Biochemist: How does a nanobody grip a surface where charged side chains lie among greasy ones, given that burying a charge without a partner is costly? The target is a response regulator receiver domain-containing protein from Mucilaginibacter.

Its sequence: MKKILLVDDNLDIVQIVEEVLAYEGFEVKAEMSGYGLIAIAEEYLPDLVILDYRLGDGNGGELCQQMKTCTALKHIPVIIFSAYIQPGSDLSDFGCDEVILKPFDLEVLAETVKRLLYRNAVKL

The starting nanobody, numbered sequentially: QVQLVESGGGLAKPGGSLRLSCVATGTISKRYFMGWYRQAPGKDRELVAEIGSAGLIYYADSVKGRFTISRDDAKNAVYLQMSDLKSEDTAVYYCNILEFVSTRGSIEVYSYWGQGTRVTVSS

Co-folded model of the target and the binder:
């Protein structure tokens, strides 16, 4: 079973995303805060991480960058949730694999997760 | 058992256009990507474009702005409109389905291929 770590300080977002991804057959661990995220991820070893860009105690883009510099975590795909793309913010600046704008379509979220988790499943 | 039939390949001049079609028959879940891969002689097969059942689209960098993928769920078909063709687009193009089947907290992934349709771009 593929494991997803979700970080968003909006309980409504956490509840609906957790429900949708669990329905799709994923294990979901949800955190309301980015505090201590690197340690949590090193213990949980998720197959994919979803980070809200604006967290009450931090910045999801900076957390993504920290993950991508950590040897144990750098290969894990990261999706960033954002209400909008700010000037000077860029996918390449944080090293994330995908950005999903809020409000988002739940089926598109599920497809994005599957694409990132299974993008190398196609073989000759 | 899923079968894929491609059509629309052939000869084109640089700057020309071709439209590839692929029709799937058989029983498929509602959760799958349809797409196009290509393989030039002596090279590995590479993803060209794909489209998910909820409309998520991907294009390889080499074809962005020149190729357009679309699907028709009523016909179980996927199309690749190729425009501004270049010699480096010469390859055998393969239709692919990547199917996701959810069972009791598990996802199984199945891949299905067509026979391929040749595209040749030359002056």
């Amino acid at each position: 079973m593929k494991k997803i770590l979700l970080v968003d300080d909006n309980l409504d977002i956490v509840q609906i995303v957790e429900e949708v991804l669990a329905y799709e057959g994923f294990e979901v661990k949800a955190e309301m805060s980015g505090y201590g995220l690197i340690a949590i991820a090193e213990e949980y070893l998720p197959d994919l991480v979803i980070l809200d860009y604006r967290l009450g105690d931090g910045n999801g883009g900076e957390l993504c960058q920290q993950m991508k510099t950590c040897t144990a975590l750098k290969h894990i795909p990261v999706i960033i949730f954002s209400a909008y793309i700010q000037p000077g913010s860029d996918l390449s600046d944080f090293g994330c694999d995908e950005v999903i704008l809020k409000p988002f379509d739940l089926e598109v979220l599920a497809e994005t997760v599957k694409r990132l988790l299974y993008r190398n499943a196609v073989k000759l | 058992q899923v079968q894929l039939v491609e059509s629309g390949g052939g000869l084109a001049k640089p700057g020309g256009s071709l439209r590839l079609s692929c029709v799937a028959t058989g029983t498929i879940s509602k959760r799958y990507f349809m797409g196009w891969y290509r393989q030039a002689p002596g090279k590995d097969r590479e993803l060209v474009a794909e489209i998910g059942s909820a409309g998520l689209i991907y294009y390889a960098d080499s074809v962005k702005g020149r190729f357009t993928i679309s699907r028709d769920d009523a016909k179980n078909a996927v199309y690749l409109q190729m425009s501004d063709l270049k010699s480096e687009d010469t390859a055998v193009y393969y239709c692919n389905i990547l199917e996701f089947v959810s069972t009791r907290g598990s996802i199984e992934v199945y891949s299905y291929w067509g026979q391929g349709t040749r595209v040749t771009v030359s002056s």

Structural biologist: The structures and binding effects here are all computed, and would need confirming by experiment. The starting nanobody has no reliably placed binding mode.

Biochemist: Is binding better after mutating the binder's Leu56 to Phe, in CDR2?

Structural biologist: No, it's predicted to be worse. Neither version docks convincingly, so contacts can't explain why.

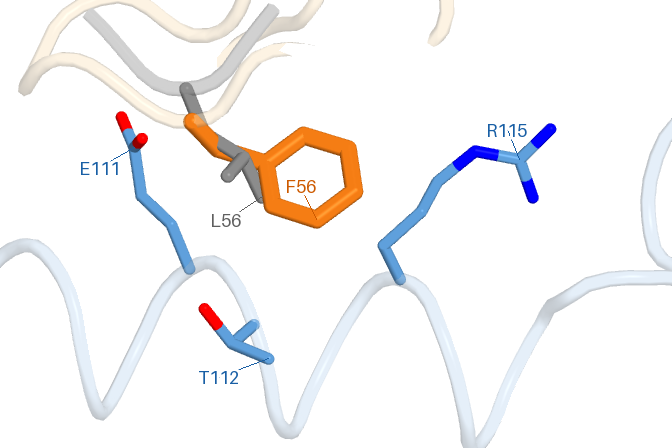
Leu56 to Phe, with the old side chain gray, the new one orange, and target residues Glu111, Thr112 and Arg115 blue. In every panel, a dashed line is a polar contact in that particular model; the text goes by what most predictions agree on, which may be fewer bonds.

Biochemist: Would Gly52 to Tyr, also in CDR2, make a stronger or weaker candidate?

Structural biologist: Weaker, the prediction suggests, again without a dependable pose to interpret. The start remains the parent.

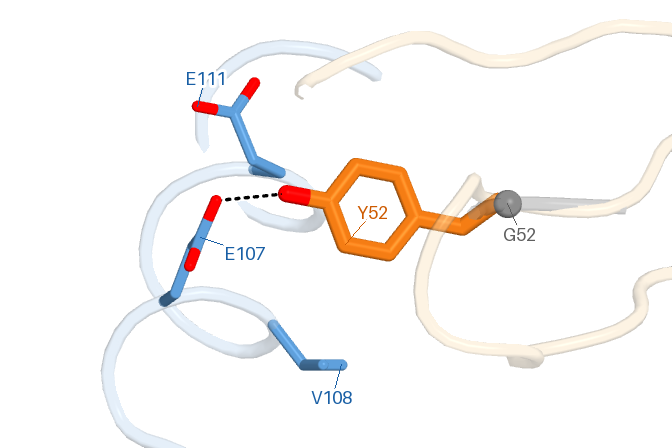
Gly52 to Tyr near target Glu107, Val108 and Glu111, with the old binder laid onto the new pose.

Biochemist: What follows from Arg31 to Leu in CDR1 with Leu98 to Ser in CDR3?

Structural biologist: Predicted binding weakens, so both are dropped. The placement is still too uncertain to offer a reason.

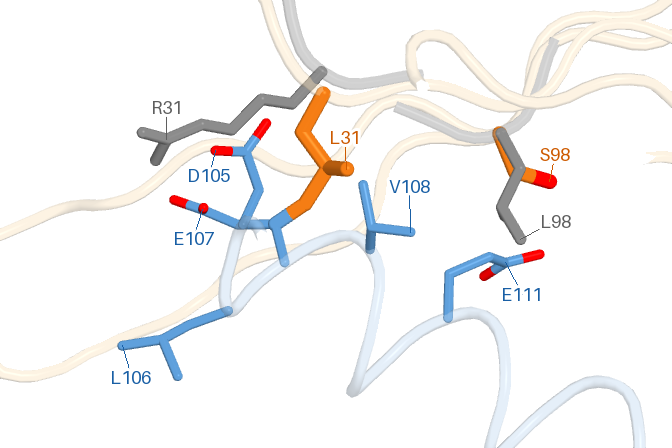
Arg31 to Leu and Leu98 to Ser near target Asp105, Leu106, Glu107 and Glu111, with the old binder overlaid on the new pose.

Biochemist: Is binding better after Leu56 to Thr?

Structural biologist: Better, yes, as modelled, and this becomes the parent. A defined pose appears, with Thr56 against the target's Val108 and Glu111, hydrogen bonding to Glu111 and Arg115 through both backbone and side chain. Threonine plausibly suits this mixed patch by offering a methyl for packing and a hydroxyl for the charged groups.

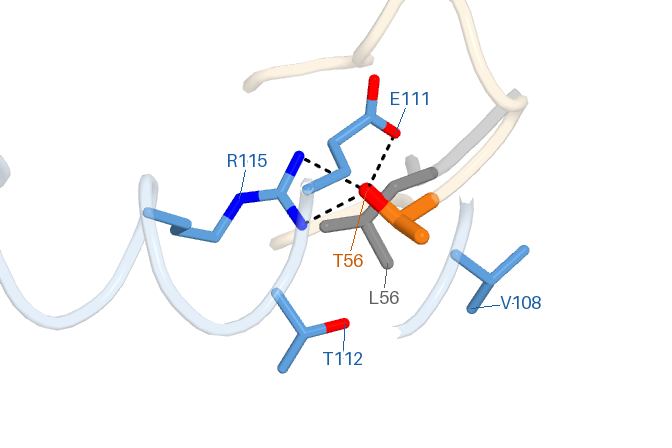
Leu56 to Thr beside target Val108, Glu111, Thr112 and Arg115.

Biochemist: Is Ile107 to Tyr, in CDR3, a stronger or weaker candidate?

Structural biologist: Neither; it's predicted to be about equivalent. The ring keeps contact with target Glu24 but trades Phe26 for Lys114 and Tyr118, while binder Arg31 gains packing against Glu24. The exchanges may cancel out, and the parent stays.

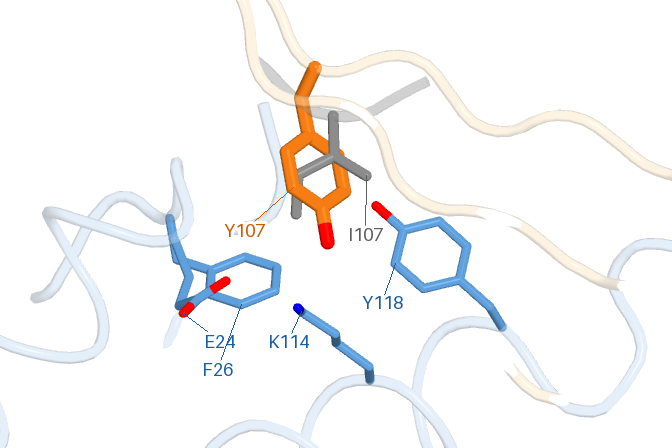
Ile107 to Tyr among target Glu24, Phe26, Lys114 and Tyr118.

Biochemist: What do Thr56 to Ile and Ile57 to Leu do together?

Structural biologist: Computed binding becomes far weaker, and neither is kept. The defined pose disappears. Ile57 only grazes target Arg115 in the parent, so I suspect the lost Thr56 hydroxyl, though this design doesn't separate the mutations.

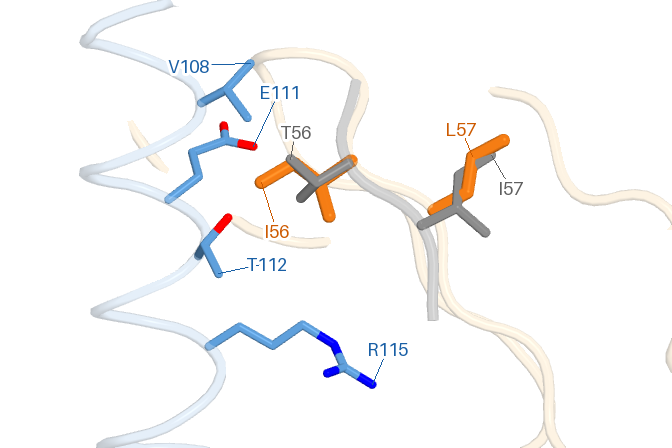
Thr56 to Ile and Ile57 to Leu near target Val108, Glu111, Thr112 and Arg115.

Biochemist: Does Ser102 to Val, in CDR3, improve binding or not?

Structural biologist: It does in the prediction, giving a new parent. Serine hardly reaches target Glu24, whereas valine rests against it, probably using the glutamate's nonpolar stem. Binder Arg31 and Glu50 also gain packing with Glu24 and Arg115 respectively, although Ile107 leaves target Phe26.

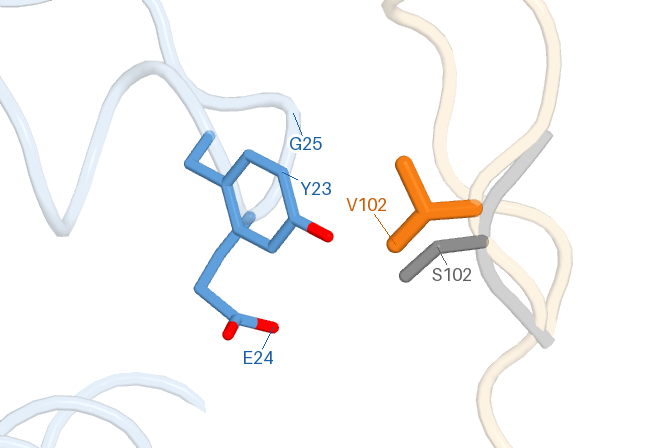
Ser102 to Val beside target Tyr23, Glu24 and Gly25.

Biochemist: Would Gly52 to Met, Thr56 to Arg and Tyr58 to Lys make a stronger or weaker candidate?

Structural biologist: Far weaker, by prediction, so the parent stands. No credible pose survives. In the parent, Gly52 skims target Glu111 and Arg115, Thr56 bonds to both, and Tyr58 lies against Arg115 and Arg119. Crowding, lost hydrogen bonds or new positive charges facing arginines could each contribute.

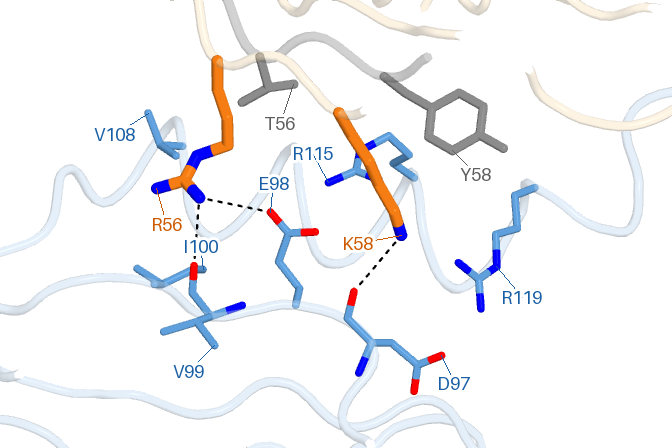
Thr56 to Arg and Tyr58 to Lys, with target Asp97 through Ile100, Val108, Arg115 and Arg119.

Biochemist: What is the consequence of Arg31 to His with Gly52 to Tyr?

Structural biologist: Expected binding falls sharply, and both are discarded. The docking becomes uncertain. Histidine is shorter and mostly neutral, a poor substitute in Arg31's salt bridge to target Glu24. Tyr52 is also unfavorable alone in the starting design, so either could be responsible.

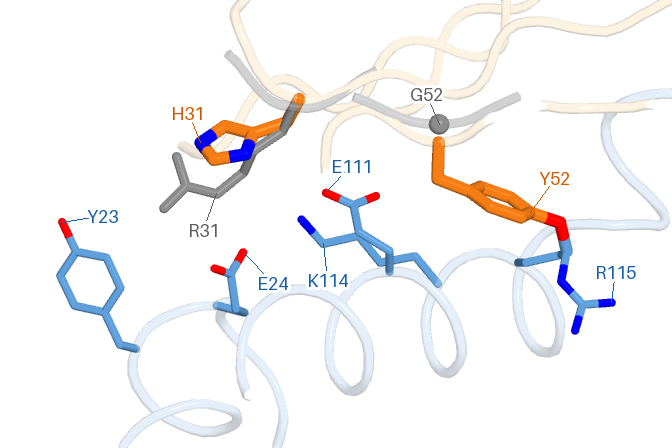
Arg31 to His and Gly52 to Tyr near target Glu24, Glu111, Lys114 and Arg115.

Biochemist: Is binding better after Ser106 to Pro and Ile107 to Pro?

Structural biologist: Far better, as computed, and both carry forward. Position 106, previously without a steady partner, meets target Met1, while 107 moves from Tyr118 to Gly25 and Phe26. Binder Val102 shifts from Glu24 to Tyr23. Prolines restrict the backbone, so the pair may hold CDR3 in a shape that fits these target loops.

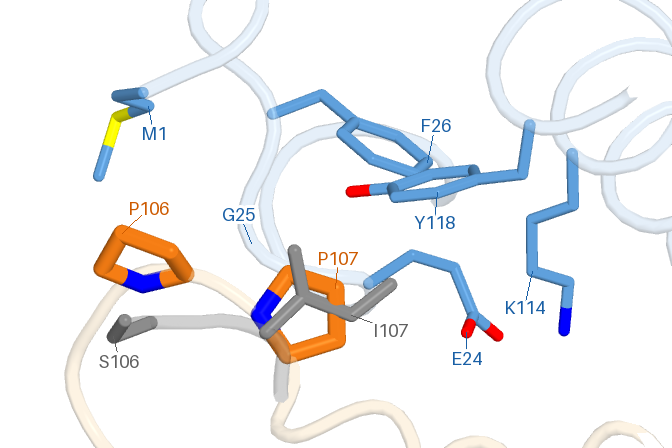
Ser106 to Pro and Ile107 to Pro near target Met1, Gly25, Phe26 and Tyr118.

Biochemist: Would Thr56 to Leu now be stronger or weaker?

Structural biologist: Far weaker, the model suggests, so threonine stays. Leucine touches target Glu111, Thr112 and Arg115 and retains the backbone bond to Glu111, but loses the other hydrogen bonds and the Val108 contact. Binder Phe33, Glu50 and Val102 lose packing too, although Trp113 gains a bond to target Lys123's backbone. Greasy bulk apparently cannot replace the hydroxyl.

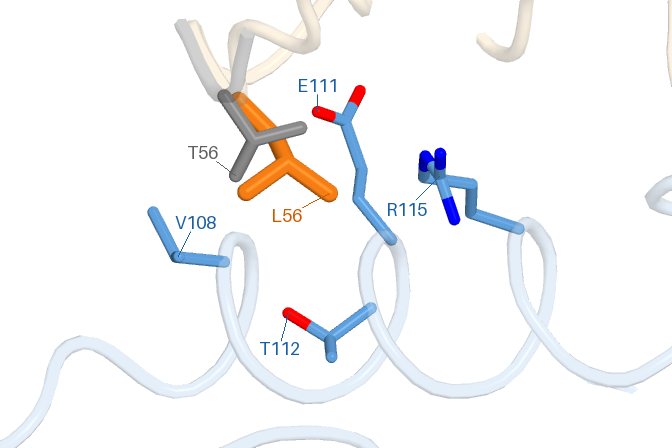
Thr56 to Leu beside target Val108, Glu111, Thr112 and Arg115.

Biochemist: What happens with Arg31 to Phe and Thr56 to Val?

Structural biologist: Predicted binding becomes much weaker, leaving the parent in place. Valine mimics threonine's shape and preserves its packing, but of its hydrogen bonds only the backbone one to target Glu111 remains. Phe31 gives up the Glu24 salt bridge and merely brushes Lys114. Binder Glu50 loses its bridge to Arg115, and Phe33 its Lys114 contact. The polar losses probably matter, but neither mutation is isolated.

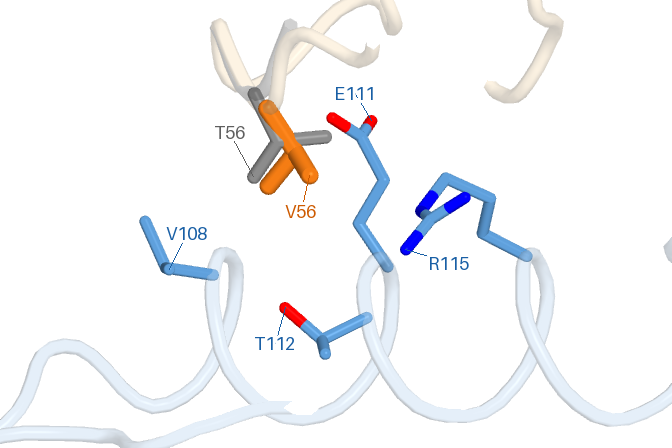
Thr56 to Val beside target Val108, Glu111, Thr112 and Arg115.

Biochemist: Is binding better after Glu99 to Leu, in CDR3?

Structural biologist: Not better; it's essentially unchanged in the prediction, and isn't retained. Neither side chain steadily touches the target. Binder Trp113 gains packing and a hydrogen bond with target Lys123, without evident benefit.

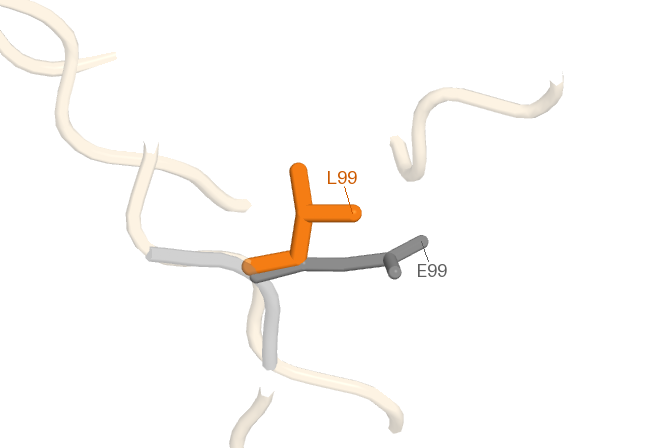
Glu99 to Leu, with no target residue close enough to draw.

Biochemist: Would Ile57 to Val, Pro106 to His and Val109 to Ala give a stronger or weaker candidate?

Structural biologist: Much weaker, as modelled, so none carries forward. His106 scarcely reaches target Met1, and binder Val102 loses Tyr23. Position 57 still grazes target Arg115, and 109 still meets Tyr118. That points tentatively to the lost proline, though the smaller side chains may contribute.

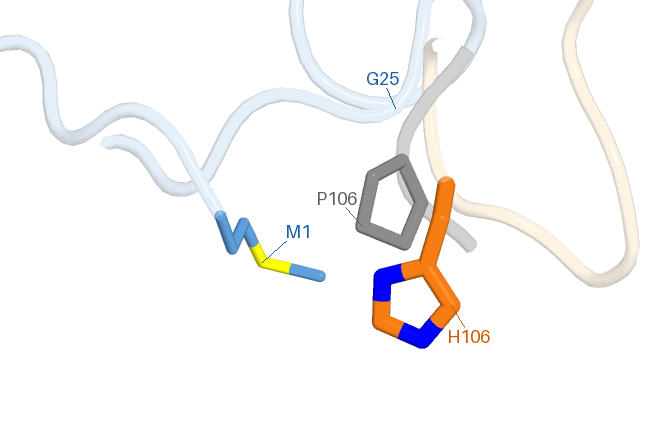
Pro106 to His near target Met1 and Gly25.

Biochemist: What consequence do Ser29 to Pro, Ile57 to Glu and Tyr58 to Leu have?

Structural biologist: Predicted binding becomes stronger, and all are kept. Position 29, in CDR1, has no steady contact either way. Glu57, like isoleucine, only skims target Arg115, though its charge is complementary. Leu58 keeps Arg115 but lets go of Arg119. Elsewhere, binder Tyr37, Asn96 and Leu98 gain contacts with target Leu124, Val122 and Ala121 respectively. The benefit may be indirect, and no single mutation can claim it.

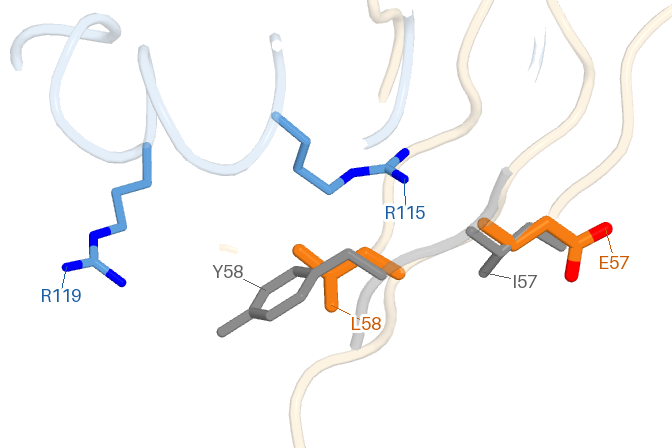
Tyr58 to Leu and Ile57 to Glu beside target Arg115 and Arg119.

Biochemist: Which design is best overall?

Structural biologist: That one, with a confidently modelled interface and far better predicted binding than the start. It carries Pro29, Thr56, Glu57, Leu58, Val102, Pro106 and Pro107.

Its sequence: QVQLVESGGGLAKPGGSLRLSCVATGTIPKRYFMGWYRQAPGKDRELVAEIGSAGTELYADSVKGRFTISRDDAKNAVYLQMSDLKSEDTAVYYCNILEFVVTRGPPEVYSYWGQGTRVTVSS

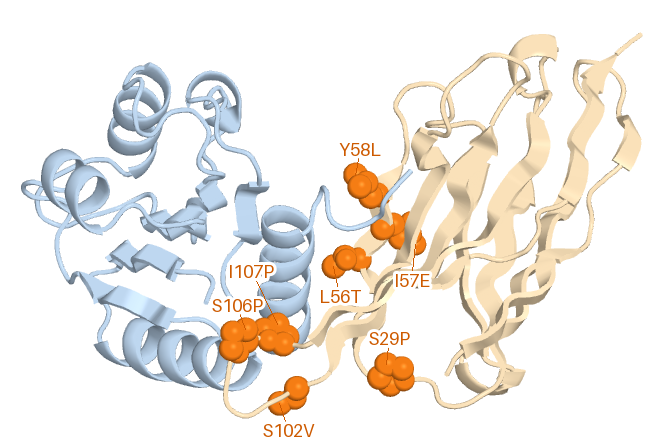
The final complex, with the target pale blue, the binder pale orange and side chains differing from the start as orange spheres.

Biochemist: So what does this target want from a binder?

Structural biologist: The predictions favor polar partners for its helical charges. Binder residues 53 to 56 hydrogen bond to target Glu111, with threonine at 56 the best-supported choice, while Arg31 and Glu50 form salt bridges to target Glu24 and Arg115.

Around these, they favor largely nonpolar packing. Binder Val102 and the prolines at 106 and 107 cover target Tyr23, Met1, Gly25 and Phe26. Binder Phe33, Leu58, Phe100 and Val109 lie along the helix bearing Lys114, Arg115 and Tyr118, and framework Tyr37 and Trp113 meet target Val122 and Leu124.

They disfavor a purely hydrophobic residue at 56 and bulk at 52. With less certainty, since those mutations come in combinations, they also argue against removing Arg31 or Pro106, or placing positive charges opposite the target's arginines.